Step by step through a designed minibinder for the conjugative transposon protein TcpC

The target is the conjugative transposon protein TcpC from Actinomyces; the sequence may be one domain of it.

Target sequence: MCGLAAGDQQVPVQAPVGDITTIAPGVGVPVVDGAGPGIRTGISRCFAHSPTGAVVASANWMKWFSSQQRLPEVITTLMAEGEDRDRLARQVDDGWDGSTTSPVGIKGFKVDVRSSDEVVVTLAVRTGRSSDEGLVSWPVLLRWENGDWKVVAPASNAWGQEPVASVAAGGFTEWNI
Starting binder, 63 residues: MAKLPKWLTPELRAAIEEAIRRAEAKGYVVNDDDDEDDDDVVLYFLAWKGGKLVFYPVRLKKV

Structure prediction before any mutation:
Amino acid sequence: MCGLAAGDQQVPVQAPVGDITTIAPGVGVPVVDGAGPGIRTGISRCFAHSPTGAVVASANWMKWFSSQQRLPEVITTLMAEGEDRDRLARQVDDGWDGSTTSPVGIKGFKVDVRSSDEVVVTLAVRTGRSSDEGLVSWPVLLRWENGDWKVVAPASNAWGQEPVASVAAGGFTEWNI
Amino acid sequence: MAKLPKWLTPELRAAIEEAIRRAEAKGYVVNDDDDEDDDDVVLYFLAWKGGKLVFYPVRLKKV
């Protein structure tokens, strides 16, 4: 329980204004006053119970996860409890050798509010070598659990990635981080 | 359909094949050439190879 107020409940229509906190050389996570993360030591966590909090949480998770920084802790701290997360955690415990990588670049987001406790934040990410085209749509399901936004692991590692032509063509709100 | 390596688990193989089918419906095809193309889209899947966690790339080009 980190004590952030829930704040504004509207879906953000512009990029959240904030800073980047470095978690490793060349790897940073977004920090947005009032939305989170409210705890920035260790795995960044504690996001406002709001659509903006979910957006910031999804981006924090994406930077941690895609860079493989402290991957076992990321899974247990930022992902929702359940069989699918526990399967992913076991796979990481068995197969992760501690190697890290450059995180994906984030270029935008869009939000589907399912309920006050369930939000899909779809991130437009750059996962290839192309700088402006060849974006990937990556839907991130978040559930409010144990006082924070948690990313729900997919069954069978099927994250739902799809190519998208551009931030504009995919209907994303631009957010370059 | 692209030829996926045998070391992928059946579940991950199915997920990759489904992602490829959806990409093909959007006018993309797998680019299995050795040469990289700056316009390629790369989908990354978390996979385990030889006891090591890797991002398995699926390289796509627009047709």

Every structure and every binding outcome below was computed; nothing was measured in a lab.

The first step was Phe45 to Tyr, on the binder's second strand. Against the target, the predicted effect was nil, and the starting design stayed the best so far. Phe45 had only grazed the target's Gln161, while Tyr45 rested against the target's Ala158. Tyrosine keeps the aromatic ring and adds a polar hydroxyl, so this was a mild swap, and the new contact brought no predicted gain here.

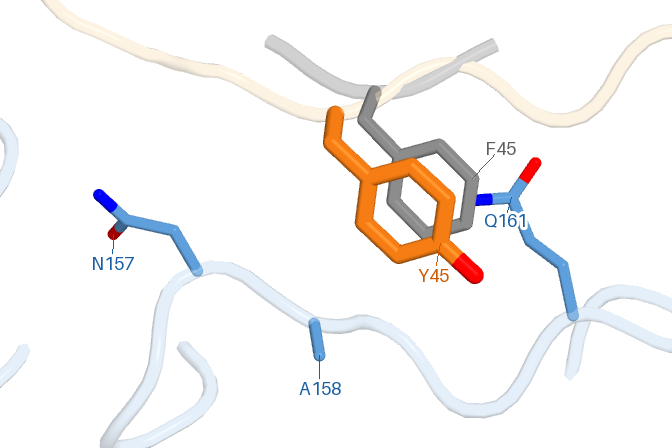
Close-up of Phe45 to Tyr, with the old side chain in gray, the new one in orange, and the target's Asn157, Ala158 and Gln161 in blue. The close-ups each come from a single predicted structure, whose polar contacts are dashed; a bond that most other predictions lack is treated as absent in the text.

The second step was Glu36 to Gln, in the loop before that strand. The sequence containing it was predicted to bind with unchanged tightness, so it was not carried forward. Glu36 had formed a salt bridge with the target's Arg129. Glutamine is about the same size but has no charge, and it kept no lasting contact. The likely reading is that this salt bridge contributes little to the predicted binding.

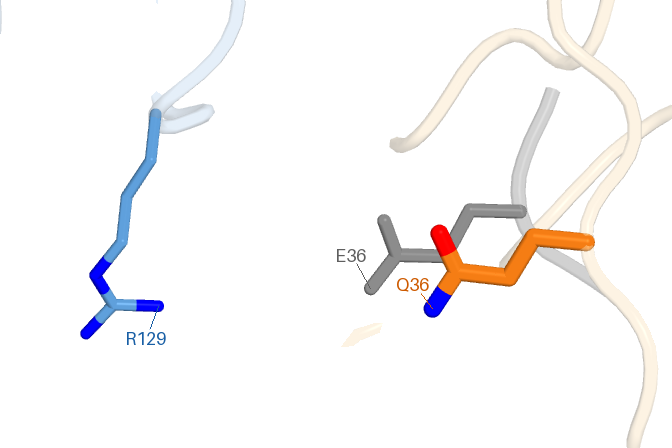
Close-up of Glu36 to Gln, with the target's Arg129.

Next came Leu43 to Glu, on the second strand. Swapped into the best design so far, it did not alter predicted binding, and the starting design still stood. Leu43 had sat against the target's Val136, one greasy side chain on another. Glu43 held no steady contact, as might be expected of a charge offered to a valine. But the whole binder was also placed differently on the target, so this says little about position 43 in the original arrangement.

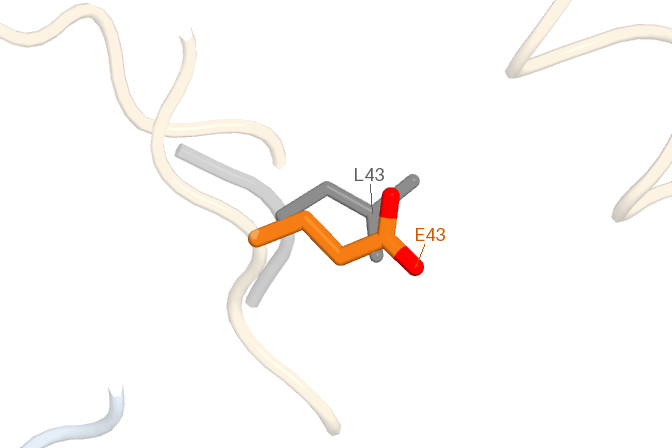
Close-up of Leu43 to Glu, with the old binder laid onto the new pose and no target residue close enough to be drawn.

The fourth step made two changes: Glu11 to Lys on the first helix and Trp48 to Lys on the second strand. Checked in silico, the pair looked like an upgrade, and it became the best design so far. Lys11 settled against the target's Ala155 and Ser156, where Glu11 had just reached Ser156. Trp48 had covered Gln91, Val92 and Gly95 on a target helix; Lys48 instead formed a salt bridge with Asp94, a natural match of opposite charges. Contacts from Leu46 to Phe65 and from Lys52 to Asp97 were lost. This step alone can't say which change helped.

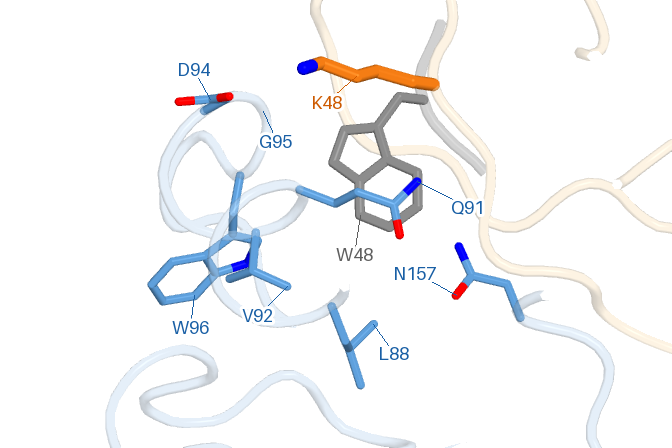
Close-up of Trp48 to Lys, with the target's Leu88, Gln91, Val92, Asp94, Gly95, Trp96 and Asn157.

The fifth step was Lys11 to Glu, restoring the original residue on the first helix. Predicted binding moved upward, and the change was kept. Glu11 gave up the contacts with Ala155 and Ser156, keeping only a light touch on Ser156. Ala15 regained Ala158, but Phe45 lost its contact there and Lys52 lost a salt bridge with Asp97. That tally doesn't really explain the gain. What the step does settle is the credit: the best design now differed from the start only by Lys48, so Trp48 to Lys was predicted to help by itself, and Lys11 was not needed.

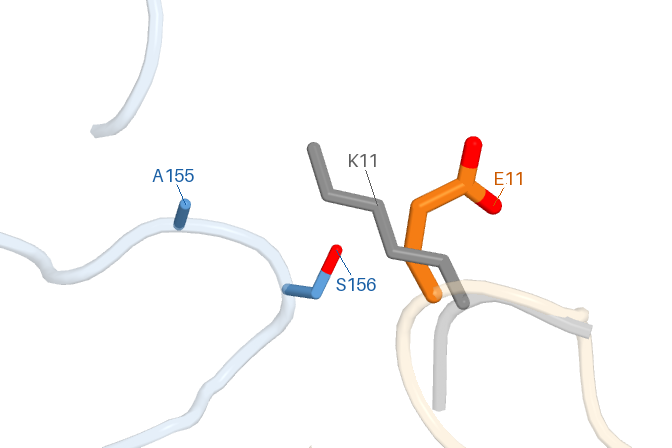
Close-up of Lys11 to Glu, with the target's Ala155 and Ser156.

The sixth step was Phe45 to Tyr again, now alongside Lys48. Applied to the best design so far, it was predicted to favor binding, and it was carried forward. Phe45 had only brushed Asn157 and Gln161; Tyr45 rested on Ala158. Leu53 also gained Val92, while Ala15 let go of Ala158. The same change had made no predicted difference in the original background, so its value seems to depend on its surroundings.

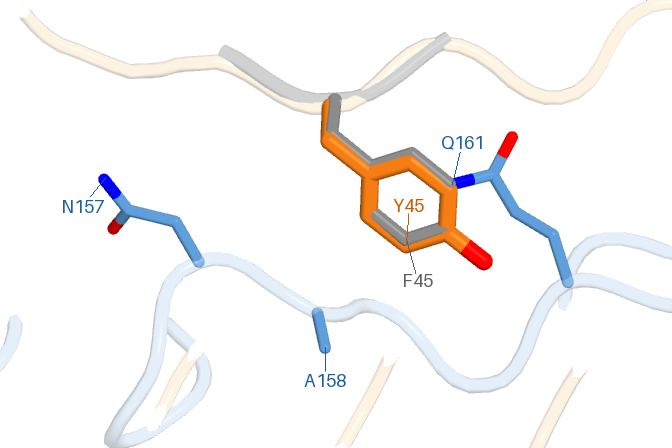
Close-up of Phe45 to Tyr in the later background, with the target's Asn157, Ala158 and Gln161.

The seventh step was Tyr45 to Leu. Against the target, the prediction was strongly unfavorable, and Tyr45 stayed. Tyr45's contact was with Ala158; with Leu45 the model could not settle on a reliable placement of the binder, so there are no new contacts to interpret. Leucine is greasy but has neither the ring nor the hydroxyl, and the loss of the ring may matter, since Phe45 had been tolerated.

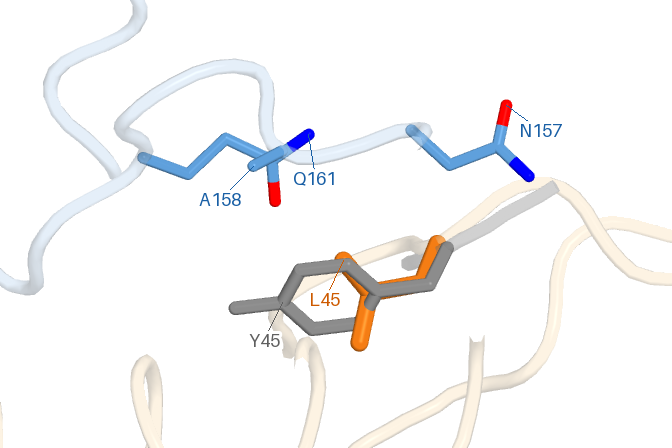
Close-up of Tyr45 to Leu, with the target's Asn157, Ala158 and Gln161.

The eighth step was Lys48 to Met. The sequence containing it was predicted to bind the target more tightly, and it became the best design so far. Lys48 had touched Gln91 and held a salt bridge with Asp94; Met48 kept Gln91 and gave up the salt bridge. With Trp and Lys both ranked below Met here, a slim, uncharged, greasy side chain probably suits this patch better than a bulky ring or a charge.

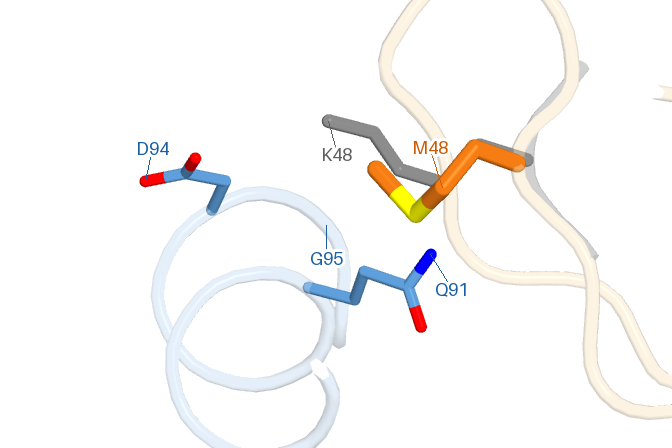
Close-up of Lys48 to Met, with the target's Gln91, Asp94 and Gly95.

The ninth step paired Leu12 to Phe on the first helix with Lys52 to Gln on the third strand. Swapped into the best design so far, the pair was predicted to impair binding badly, and neither was kept. Leu12 had only skimmed Ser156, Asn157 and Ala158, and Lys52 had only skimmed Gly95. The model found no dependable placement for the variant. Such light contacts don't explain so large a drop, and the two changes can't be separated.

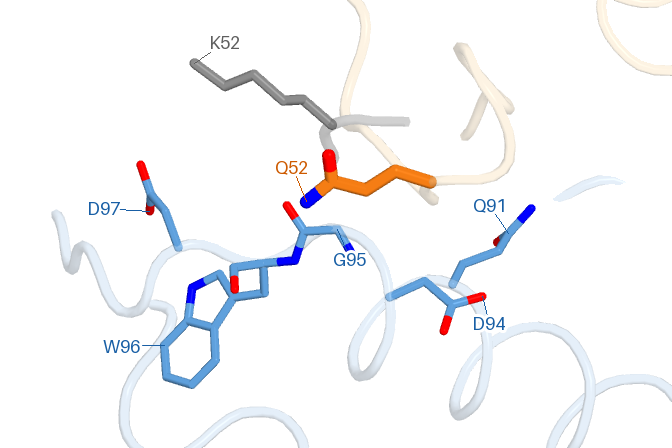
Close-up of Lys52 to Gln, with the variant laid onto the earlier design's pose and the target's Gln91, Asp94, Gly95, Trp96 and Asp97.

The tenth step made three changes: Asp39 to Lys in the loop, Tyr44 to Met on the second strand and Phe55 to Met on the third. Checked in silico, the trio looked like an upgrade, and all three were carried forward. Asp39 had sat beside the target's Glu133, negative against negative; Lys39 stayed against Glu133 with the opposite charge, which plausibly removed a repulsion. Met44 kept both the contact with Thr127 and the hydrogen bond from the binder's backbone to Gln161. Met55 lost Phe55's contact with Gln68. Elsewhere, Leu46 gained Phe65 and Leu53 lost Gln91. The three changes share the credit.

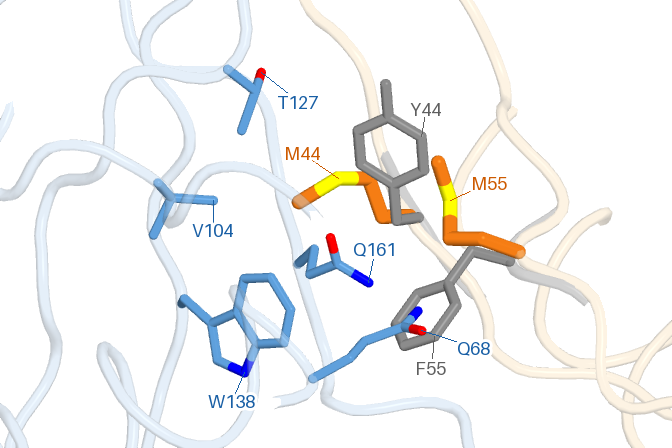
Close-up of Tyr44 to Met and Phe55 to Met, with the target's Gln68, Val104, Thr127, Trp138 and Gln161.

The eleventh step combined Val41 to Gln and Leu43 to Phe, both on the second strand. Predicted binding moved sharply downward, and the best design so far was unchanged. On paper the contacts grew. Gln41 kept Val41's Gly134 and Pro163, added Leu135 and Val136, and its side chain hydrogen-bonded to the backbone of Val164. Phe43 kept Val136 and Gln161 and added Glu162 and Pro163. But Tyr45 lost Ala158 and Leu60 lost Pro163. Perhaps the larger side chains crowded their neighbors; the step can't say which was to blame.

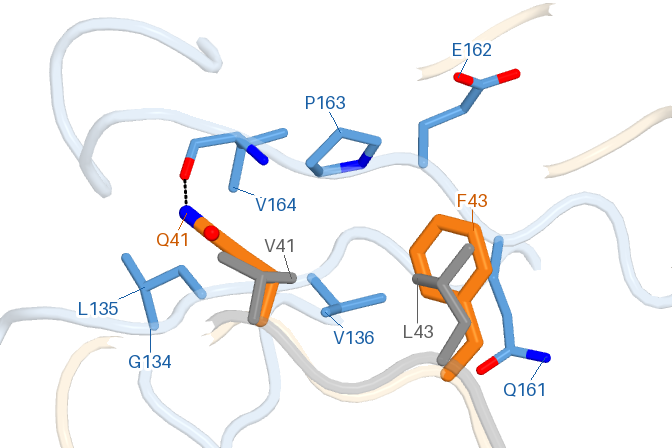
Close-up of Val41 to Gln and Leu43 to Phe, with the target's Gly134, Leu135, Val136, Gln161, Glu162, Pro163 and Val164.

The twelfth step brought Glu36 to Gln, Lys39 to Arg and Met48 to His together. Applied to the best design so far, the set was predicted to disfavor binding, and none was kept. Gln36 lost the salt bridge with Arg129, Arg39 only grazed Glu133 and Gly134, and Tyr45 lost Ala158. His48 touched Gln91 and Asp94 and hydrogen-bonded through its side chain to the backbone of Gln91. Glu36 to Gln had been neutral alone in the starting design, which casts some suspicion on the other two, but nothing here separates them.

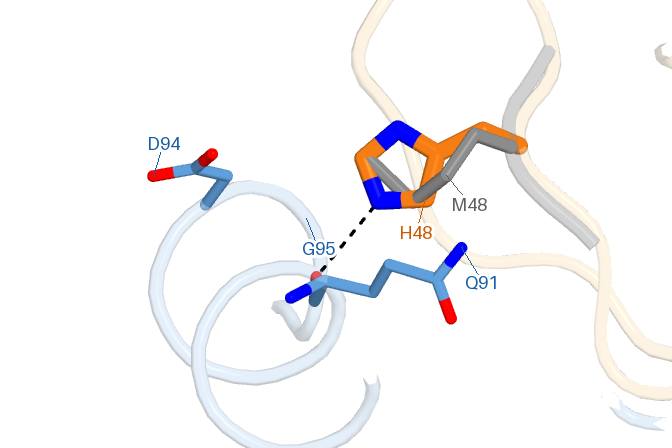
Close-up of Met48 to His, with the target's Gln91, Asp94 and Gly95.

The thirteenth step was Asp38 to Met, in the loop. Against the target, no effect was predicted, and Asp38 stayed. Asp38 had touched Arg129 and shared backbone hydrogen bonds with Arg129 and Ser130. Met38 lost those bonds but lay against both residues, while Lys39 lost Glu133. The added greasy contact may have roughly offset the losses.

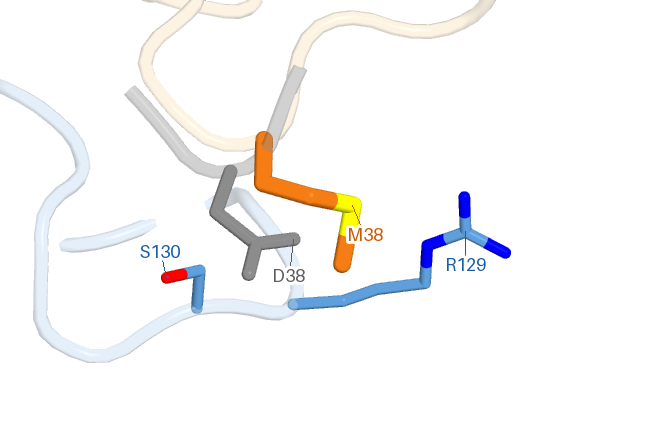
Close-up of Asp38 to Met, with the target's Arg129 and Ser130.

The fourteenth step was Glu36 to Met. The sequence containing it was predicted to bind with unchanged tightness, and Glu36 stayed. The salt bridge with Arg129 gave way to simple contact with the same residue. As with glutamine earlier, losing the charge cost nothing in the prediction, perhaps because this pairing adds little.

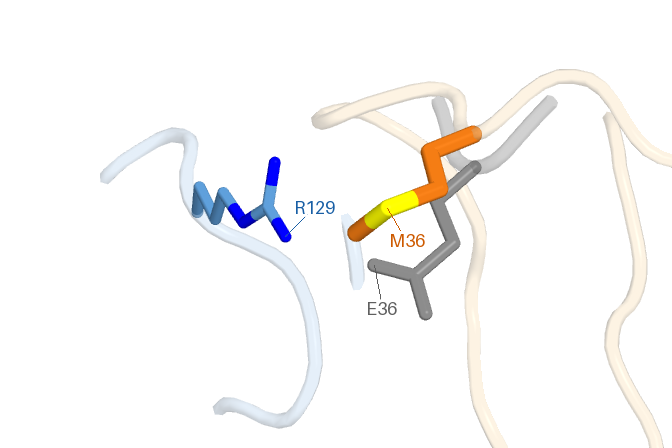
Close-up of Glu36 to Met, with the target's Arg129.

The fifteenth step joined Asp38 to Leu and Asp40 to Gln in the loop with Val42 to Tyr on the second strand. Swapped into the best design so far, the three were predicted to impair binding severely, and none was kept. Asp38 had its bonds to Arg129 and Ser130, Asp40 lightly touched Gly128 and Gly134, and Val42's backbone hydrogen-bonded to Thr127. No trustworthy placement came out for the variant. Asp38 had tolerated Met, so the trouble may lie with the other changes or the combination.

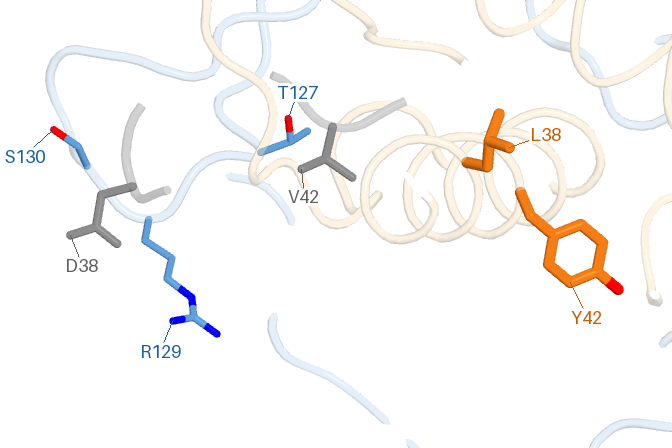
Close-up of Val42 to Tyr and Asp38 to Leu, with the variant laid onto the earlier design's pose and the target's Thr127, Arg129 and Ser130.

The sixteenth step paired Lys52 to Ile and Leu53 to Ala on the third strand. Checked in silico, this looked like a severe downgrade, and it was dropped. Leu53 had covered Val92, Gly95 and Trp96; the smaller Ala53 kept only Trp96, along with the backbone hydrogen bonding to Gly95. Ile52 moved against Asp97, a poor partner for a greasy side chain. Ala15, Val42 and Met55 gained contacts, but Tyr45 lost Ala158. The lost bulk at position 53 is a likely contributor, though not an isolated one.

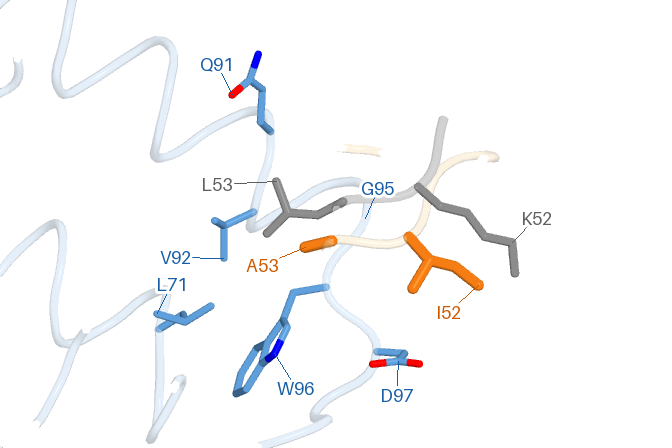
Close-up of Leu53 to Ala and Lys52 to Ile, with the target's Leu71, Gln91, Val92, Gly95, Trp96 and Asp97.

That leaves the design from the tenth step as the overall best, predicted to bind far better than the start. It carries Lys39, Met44, Tyr45, Met48 and Met55.

Final binder: MAKLPKWLTPELRAAIEEAIRRAEAKGYVVNDDDDEDDKDVVLMYLAMKGGKLVMYPVRLKKV

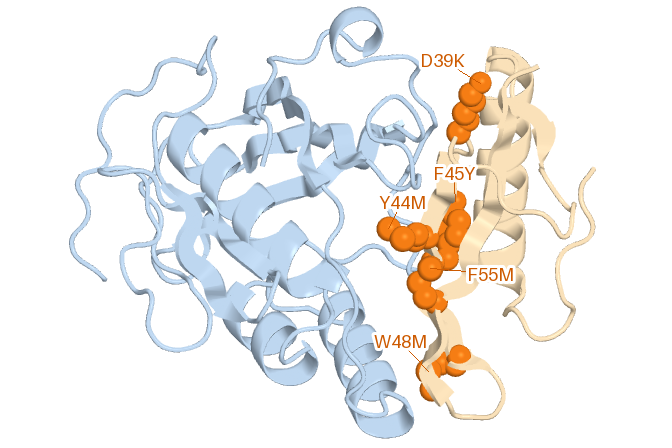
The whole final complex, with the target in pale blue, the binder in pale orange, and the side chains that differ from the start as orange spheres.

So what does this target want from a binder? The predictions favor a second strand that lies along the target with mostly greasy side chains. At position 45 they favor Tyr, resting on Ala158; Phe ranked level or lower depending on background, and Leu was far worse. At 48 they favor Met against Gln91, over Lys and, further back, Trp; His also did worse, but in company. Leu53, covering Val92, Gly95 and Trp96, looks worth keeping large and greasy, although its loss was tested only together with a change at 52. Val41 and Leu43, against Gly134, Pro163 and Val136, are best left alone until each is tested singly in the final design.

Charge matters selectively. Lys39 beside Glu133 makes more sense than Asp, though it arrived with Met44 and Met55. The salt bridge from Glu36 to Arg129 looks dispensable, and Asp38 can become Met without predicted cost. Arg22 and Lys26 pair with Glu162, and Ala23, Tyr28 and Leu60 meet Pro163; none of these was changed, so their importance is only suggested by their contacts.

What to avoid, on these predictions: leucine at 45, bulk or charge at 48, and judging a change by its number of contacts, since the eleventh step gained several and still fell sharply.